A phenylalanine on a loop, flanked by an aspartate and a proline, marks the binding site on this target, a DUF6265 domain-containing protein from Gemmatimonas. The binder is a helical miniprotein of 75 residues. All structures and outcomes here are computed, not measured, with each edit's effect inferred from how a structure prediction model rates the interface.

Target sequence, possibly one domain of the protein: MRPLAAQPPAALPSDPVRLQWLAGCWAQRAPGRLIEEQWMVPQGGVMIGMSRTVVRDTARSWEFLRIAKTGDRLAYIATPSGQAETTFPLVALSDTLVTFENPQHDFPQRISYRRIRSDSVVATISGTVNGRARASSFPMVRSRCVGA

Starting binder, which is the first working design: MEENKKKVKFTEEEEEALDKLLLAKFPDYAGTSLRFHALQIAQQEGLSAEEAIELMEGLAKQAKKYRKKNGLIKQ

Folding the sequences together gives this model.
């Protein structure tokens, strides 16, 4: 019988090596809209990324991203265009899903990536706005990074 | 048919009109991810212009409260 709590908070990994499946370039292409996301492979305990949303011929938003240890926990760290850096601690990880949460953030409070196939993922942001649950999903397919 | 239901989508013209409206009403959030989040939710839920403005107002209110709580603006 273990004397500790059944699920201590520090059981989740503090390095991004299990997220190597997210590395590479990803895109969602739709009429008048392009969403791009890139991640470097995990190295030195950090995974660096970025994203850009283009509507017609104009970049509407972009983010600098990293997944790295923050304190004792792996965290998703985002600096969206026009906004301060925000940190989302890891709350769940499996072979096909990673979930990060910051309940104190304005929106989103949750960010997840689900691997559908080797060449497709779905990113989902979610949270509460005016007491109502809201979510938005971004299905993306793997793309080449050359000339990005 | 696919197992998942098709999501409601704006035409390019409808999305452009909503984007311009949100930019005009919320200029402090031009070029931020917050307006993009509002637009994405509005598109996926099929919100009217009035509902999208209400959503963006809620997002802006929460962003201001969050920034004050976390010392990101002067008191």
């Amino acid at each position: 019988m273990r004397p500790l709590a059944a699920q201590p908070p520090a059981a989740l990994p503090s390095d991004p090596v299990r997220l190597q499946w997210l590395a590479g370039c990803w895109a969602q292409r739709a009429p008048g809209r392009l969403i791009e996301e890139q991640w470097m492979v995990p190295q030195g305990g950090v995974m660096i990324g970025m994203s850009r949303t283009v509507v017609r011929d104009t970049a509407r938003s972009w983010e600098f991203l990293r997944i790295a240890k923050t304190g004792d926990r792996l965290a998703y760290i985002a600096t969206p265009s026009g906004q301060a850096e925000t940190t989302f601690p890891l709350v769940a990880l499996s072979d096909t899903l990673v979930t990060f949460e910051n309940p104190q953030h304005d929106f989103p409070q949750r960010i997840s990536y689900r691997r559908i196939r080797s060449d497709s993922v779905v990113a989902t942001i979610s949270g509460t706005v005016n007491g109502r649950a809201r979510a938005s999903s971004f299905p993306m397919v793997r793309s080449r990074c050359v000339g990005a | 048919m696919e197992e998942n239901k098709k999501k409601v989508k704006f035409t390019e013209e409808e999305e452009e009109a909503l984007d311009k409206l949100l930019l005009a009403k919320f200029p402090d959030y031009a070029g931020t991810s917050l307006r993009f989040h509002a637009l994405q939710i509005a598109q996926q839920e099929g919100l009217s212009a009035e509902e999208a403005i209400e959503l963006m107002e809620g997002l802006a209110k929460q962003a201001k409260k969050y920034r004050k709580k976390n010392g990101l603006i002067k008191q």

The binder's second helix lies against the target's strands and that phenylalanine, F107. Its third helix follows the target loops around D106 and N130, while its first offers acidic side chains to target arginines. Edits always refer to the binder.

## Trial 1: L34Q/I41W

L34Q/I41W scores below the working design. In the second helix, Q34 gains a hydrogen bond to target Q83, and W41 keeps the isoleucine's contacts with target F107 and R134 while reaching V129, A135 and S136. Elsewhere, binder E12, E16 and S33 lose polar contacts. The large ring may unsettle the fit, but the two edits cannot be separated.

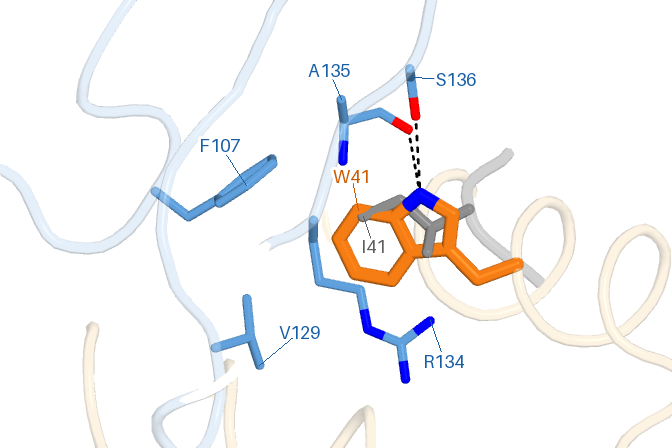
I41W, with the old side chain gray, the new one orange, and target F107, V129, R134, A135 and S136 blue. Here and below, any dashes link polar atoms that lie close in one sampled model; the text counts only contacts that most of the models share.

## Trial 2: T32S/L55H

T32S/L55H is predicted to be strongly deleterious. Shortening binder T32, in the loop before the second helix, loosens its contact with target Q83. In the third helix, H55 meets target V129 and R134 just as leucine does. A polar ring may suit that greasy spot poorly, though the contacts hardly explain so large a loss.

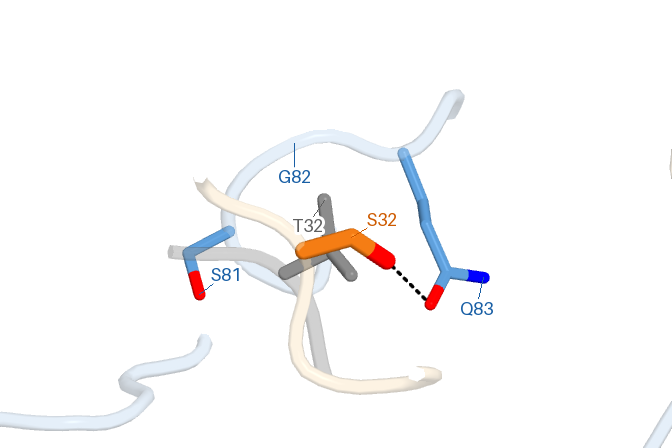
T32S beside target S81, G82 and Q83.

## Trial 3: K7L

K7L is predicted to be neutral. The lysine, in the binder's opening loop, has no steady partner, whereas leucine reaches target P139. This outlying nonpolar contact apparently adds little, and the edit is not kept.

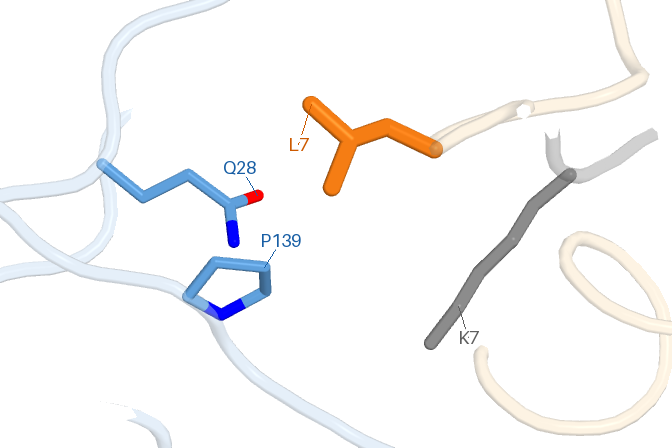
K7L near target Q28 and P139, with the old binder laid onto the new pose.

## Trial 4: Q62L

With Q62L the design is less likely to bind, by the model. From the third helix, the glutamine hydrogen-bonds to the backbone of target D106, T128 and N130. Leucine still rests against D106 and V129 but cannot form those bonds, and the pose shifts. The amide probably holds the helix in register by bridging separate stretches of target chain.

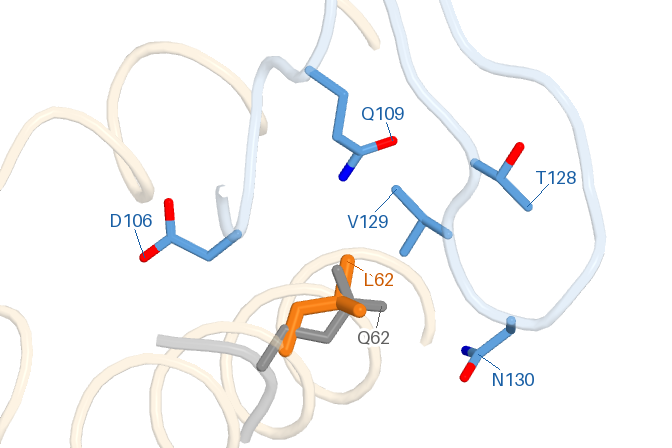
Q62L among target D106, T128, V129 and N130.

## Trial 5: H37F

H37F scores level with the working design and is not adopted. Phenylalanine preserves the histidine's contacts with target F107 and I125 and adds P108. This second-helix position seems to supply surface to a hydrophobic patch, with no need for ring nitrogens.

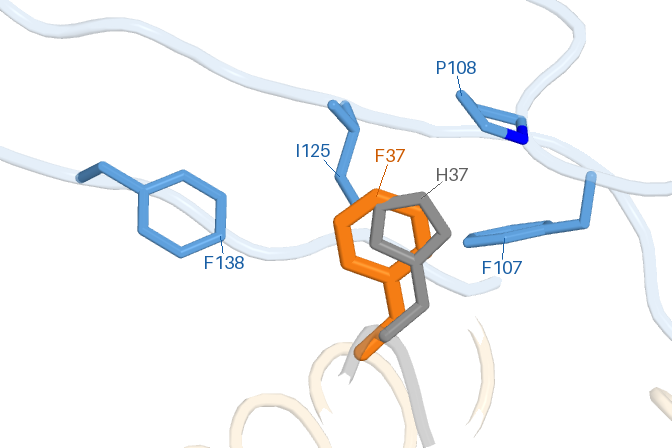
H37F with target F107, P108, I125 and F138.

## Trial 6: E45D/L59R

E45D/L59R is expected to hurt badly. The model cannot place this variant with confidence, so its contacts are unknown. In the working design, binder E45 forms a salt bridge with target R134, and binder L59 lies against target F107 and V129. Aspartate has less reach, and arginine would bring charge into a nonpolar contact, so either could contribute.

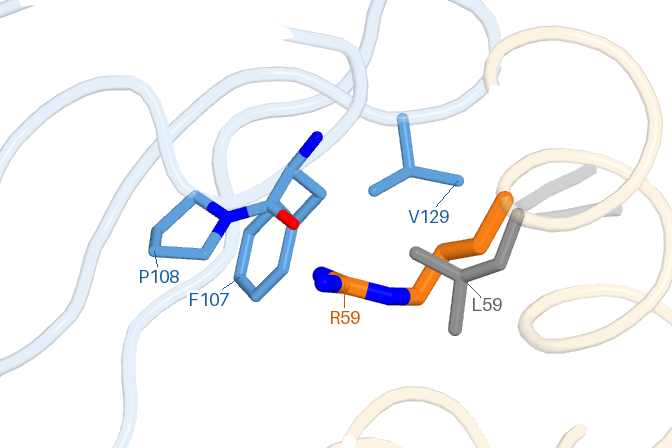
L59R near target F107, P108 and V129, with the variant laid onto the earlier design's pose.

## Trial 7: L34T

L34T makes no appreciable difference to the prediction and is set aside. The leucine only grazes target Q83, D106 and F107, and threonine has no lasting contact, suggesting that this position carries little of the interface.

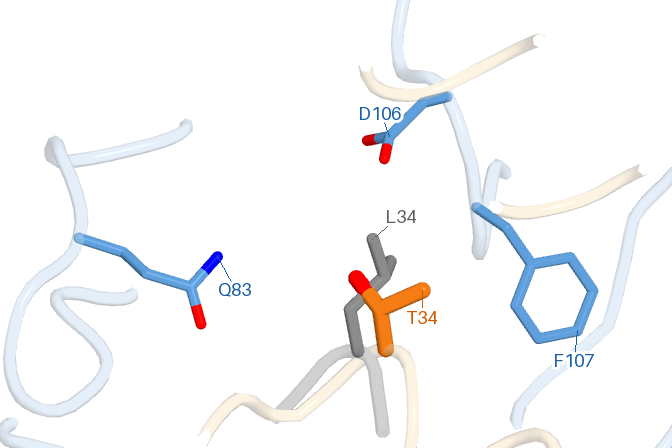
L34T near target Q83, D106 and F107.

## Trial 8: Y66R

Y66R is predicted to be deleterious. The tyrosine, in the third helix, lies across target Q104, H105 and D106. Arginine loses Q104 and forms no salt bridge with D106 despite their opposite charges. A broad ring probably covers this loop better than a flexible chain.

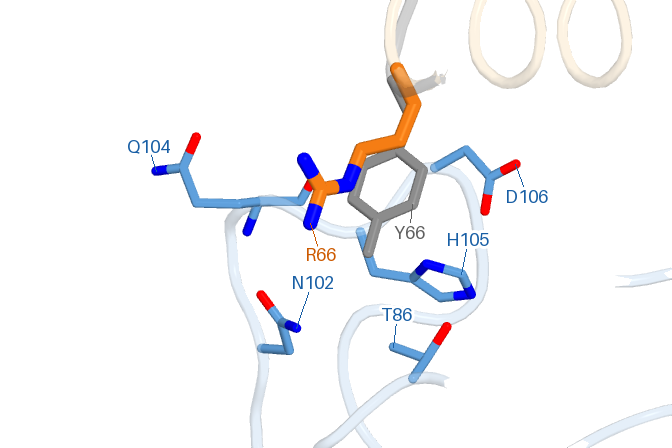
Y66R against target Q104, H105 and D106.

## Trial 9: L47M/L59I

L47M/L59I scores about the same as the working design, which stands. Binder position 47, in a loop, merely brushes target R134 with either side chain. I59 keeps target V129 but loses F107, which binder L34 now contacts, perhaps in compensation.

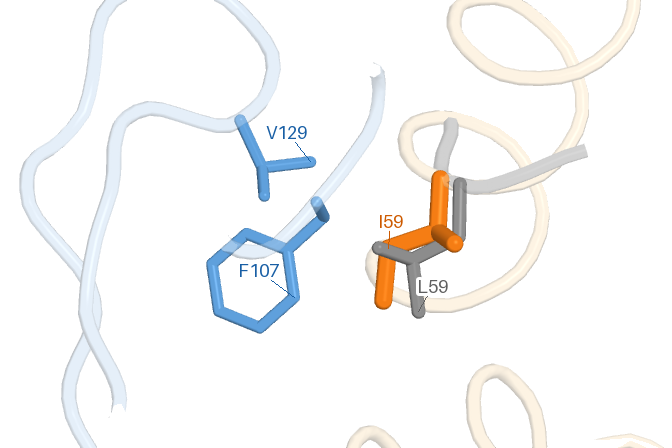
L59I beside target F107 and V129.

## Trial 10: Q62F/A63N

Q62F/A63N leaves the design far less likely to bind, by the model. In the third helix, N63 gains a hydrogen bond to target D106, but F62 gives up the glutamine's bonds to the target backbone, and binder Y66 loses target Q104. The loss fits that of Q62L, although A63N may add to it.

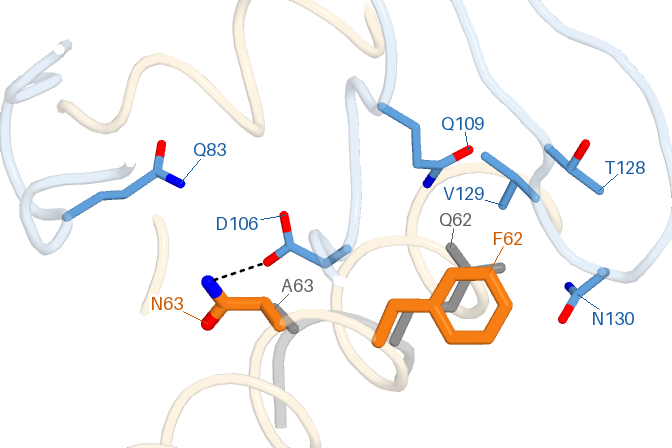
Q62F/A63N among target D106, T128, V129 and N130.

## Trial 11: E16M/H37L

The predicted effect of E16M/H37L is neutral, and neither edit is kept. M16, in the first helix, still touches target R56 but forfeits the salt bridge. L37 holds target F107 and lets go of I125. Neither that bridge nor an aromatic ring at binder position 37 appears essential.

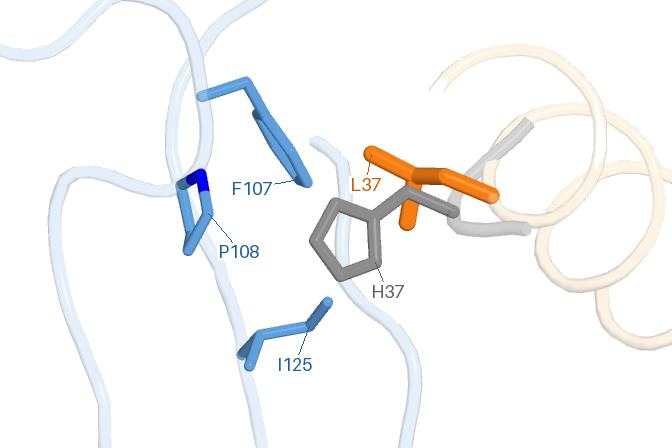
H37L with target F107, P108 and I125.

## Trial 12: I41Y

I41Y is expected to hurt. Tyrosine contacts target R134 and A135 but loses the isoleucine's hold on F107, and binder E45 loses its salt bridge to R134. Together with the tryptophan variant, this suggests that the space suits a compact aliphatic side chain better than a large ring.

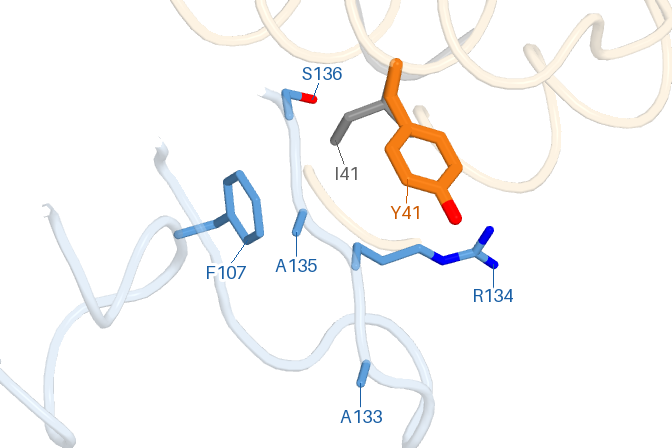
I41Y among target F107, R134, A135 and S136.

## Trial 13: G31H/T32S

G31H/T32S neither helps nor hurts in the model and is not carried forward. Binder position 31 hydrogen-bonds to target S81 through its backbone, which histidine does just as glycine does. S32 again makes only marginal contact with target Q83.

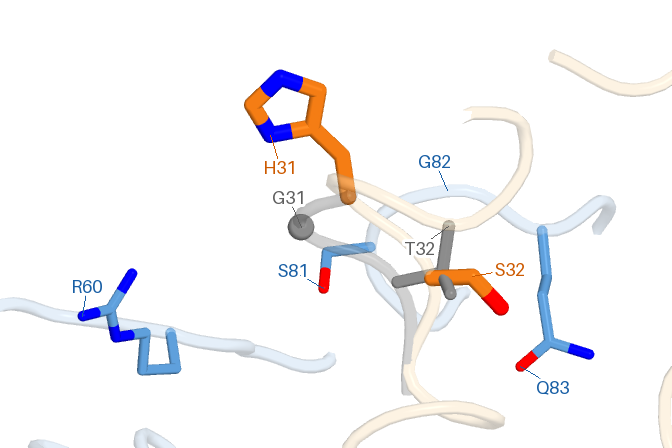
G31H/T32S near target R60, S81, G82 and Q83.

## Trial 14: Q40S/E45Q

Q40S/E45Q scores above the working design and replaces it. In the second helix, S40 gives up the glutamine's hydrogen bond to target R33 but stays against F138. Q45 exchanges the salt bridge with target R134 for a hydrogen bond, and binder Q44 gains side-on contact with target S137. The smaller serine might let the helix settle against the strand, but neither edit is tested alone.

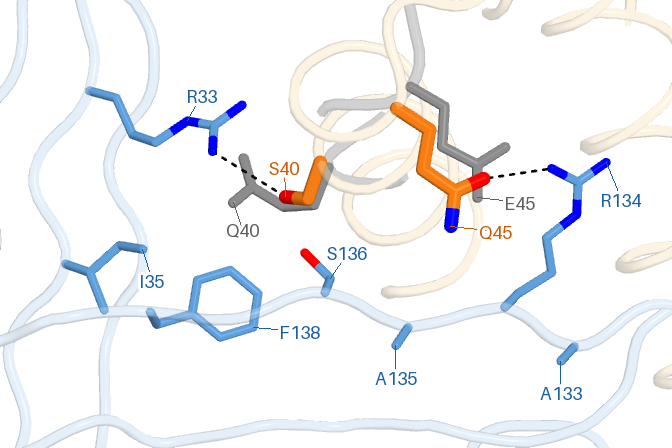
Q40S/E45Q with target R33, R134, S136 and F138.

## Trial 15: S33A/Q62M

S33A/Q62M scores below the new working design. Binder S33, at the start of the second helix, now only skims target Q83, and alanine forms a backbone hydrogen bond to it. M62 remains against target D106 and V129 without the amide's hydrogen bonds, the likely liability shared by every nonpolar replacement tried there.

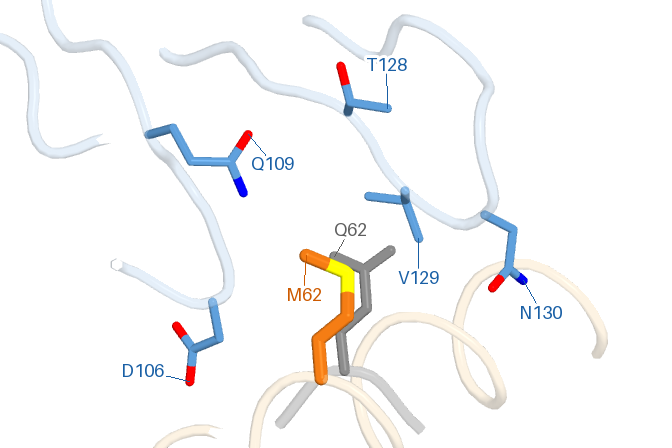
Q62M among target D106, T128, V129 and N130.

## Trial 16: Q43L/Y66Q

The model finds Q43L/Y66Q less likely to bind. Binder position 43 hardly reaches target R33 before or after. Q66 hydrogen-bonds to the backbone of target D106 but no longer covers Q104 and H105, and binder K69 loses its bond to Q104. As with Y66R, losing the ring is a plausible cause, though Q43L may contribute.

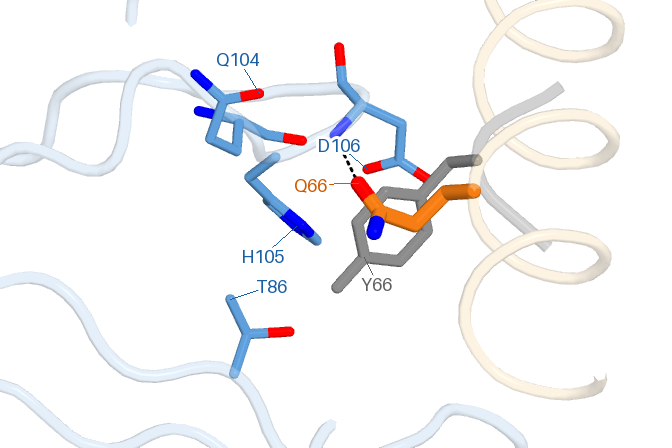
Y66Q against target Q104, H105 and D106.

## Trial 17: T32S/A60V

T32S/A60V is predicted to change little and is not retained. Binder position 32 stays at the fringe of target Q83, and position 60, in the third helix, has no steady partner either way. With T32S present in two neutral pairs, suspicion for the large loss in trial 2 falls on L55H, although it is never tested alone.

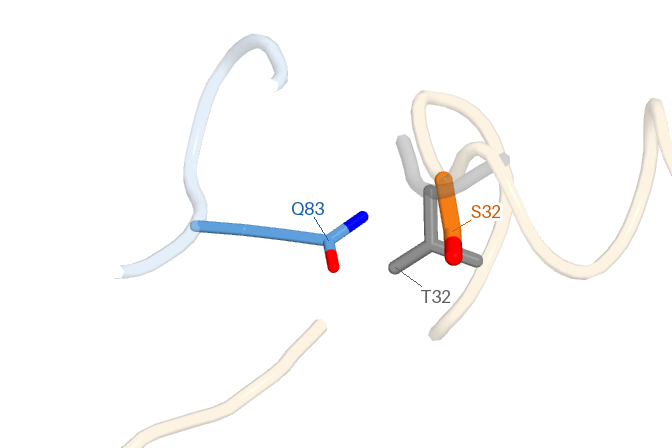
T32S beside target Q83.

## Trial 18: A42G

A42G is predicted to be beneficial and joins the working design. Neither alanine nor glycine at this second-helix position has a steady target contact. Binder S40 gains a hydrogen bond to target S136, while binder E15 loses its salt bridge to target R33. Glycine usually destabilizes helices, and although it might allow a small adjustment here, the contacts do not clearly explain the gain.

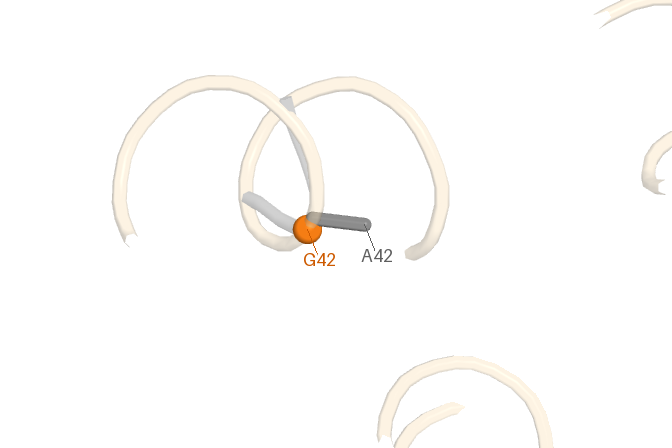
A42G, with no target residue close enough to be drawn.

## The final design

The best design carries Q40S/A42G/E45Q. It scores above the starting binder, and its interface is predicted with confidence.

Final sequence: MEENKKKVKFTEEEEEALDKLLLAKFPDYAGTSLRFHALSIGQQQGLSAEEAIELMEGLAKQAKKYRKKNGLIKQ

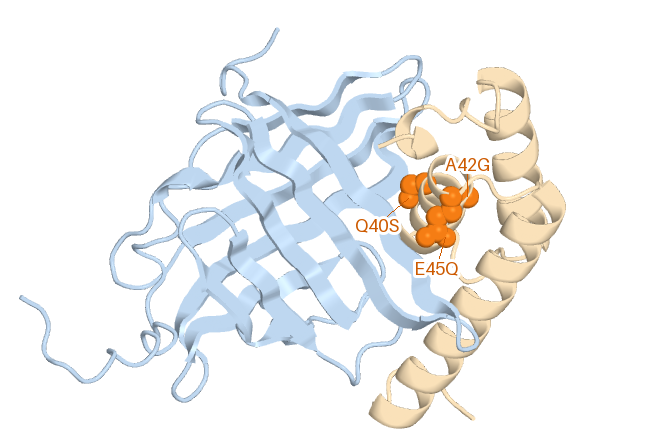
The final complex, with the target pale blue, the binder pale orange and side chains that differ from the start as orange spheres.

## What the target wants

The predictions favor nonpolar cover for target F107 and V129, supplied by binder I41, L55 and L59. Position 41 does best with compact isoleucine, position 59 appears to accept leucine or isoleucine, and position 37 tolerates histidine, phenylalanine or leucine. Binder F36 covers target T53 and F138 but is never varied.

Beside this patch, the model favors glutamine at binder position 62 to bond with the target backbone, and tyrosine at 66 to lie across the target's Q104 to D106 loop. Along the strands, it prefers binder S40 and Q45 as a pair, with G42 between them, while the untested Q44 bonds to target S136 and S137. Binder positions 7, 16, 31, 32, 34, 47 and 60 seem permissive.

The predictions argue against large rings at binder position 41, nonpolar replacements at 62 and loss of the ring at 66. On evidence from paired edits only, they also caution against histidine at 55, arginine at 59 and aspartate at 45.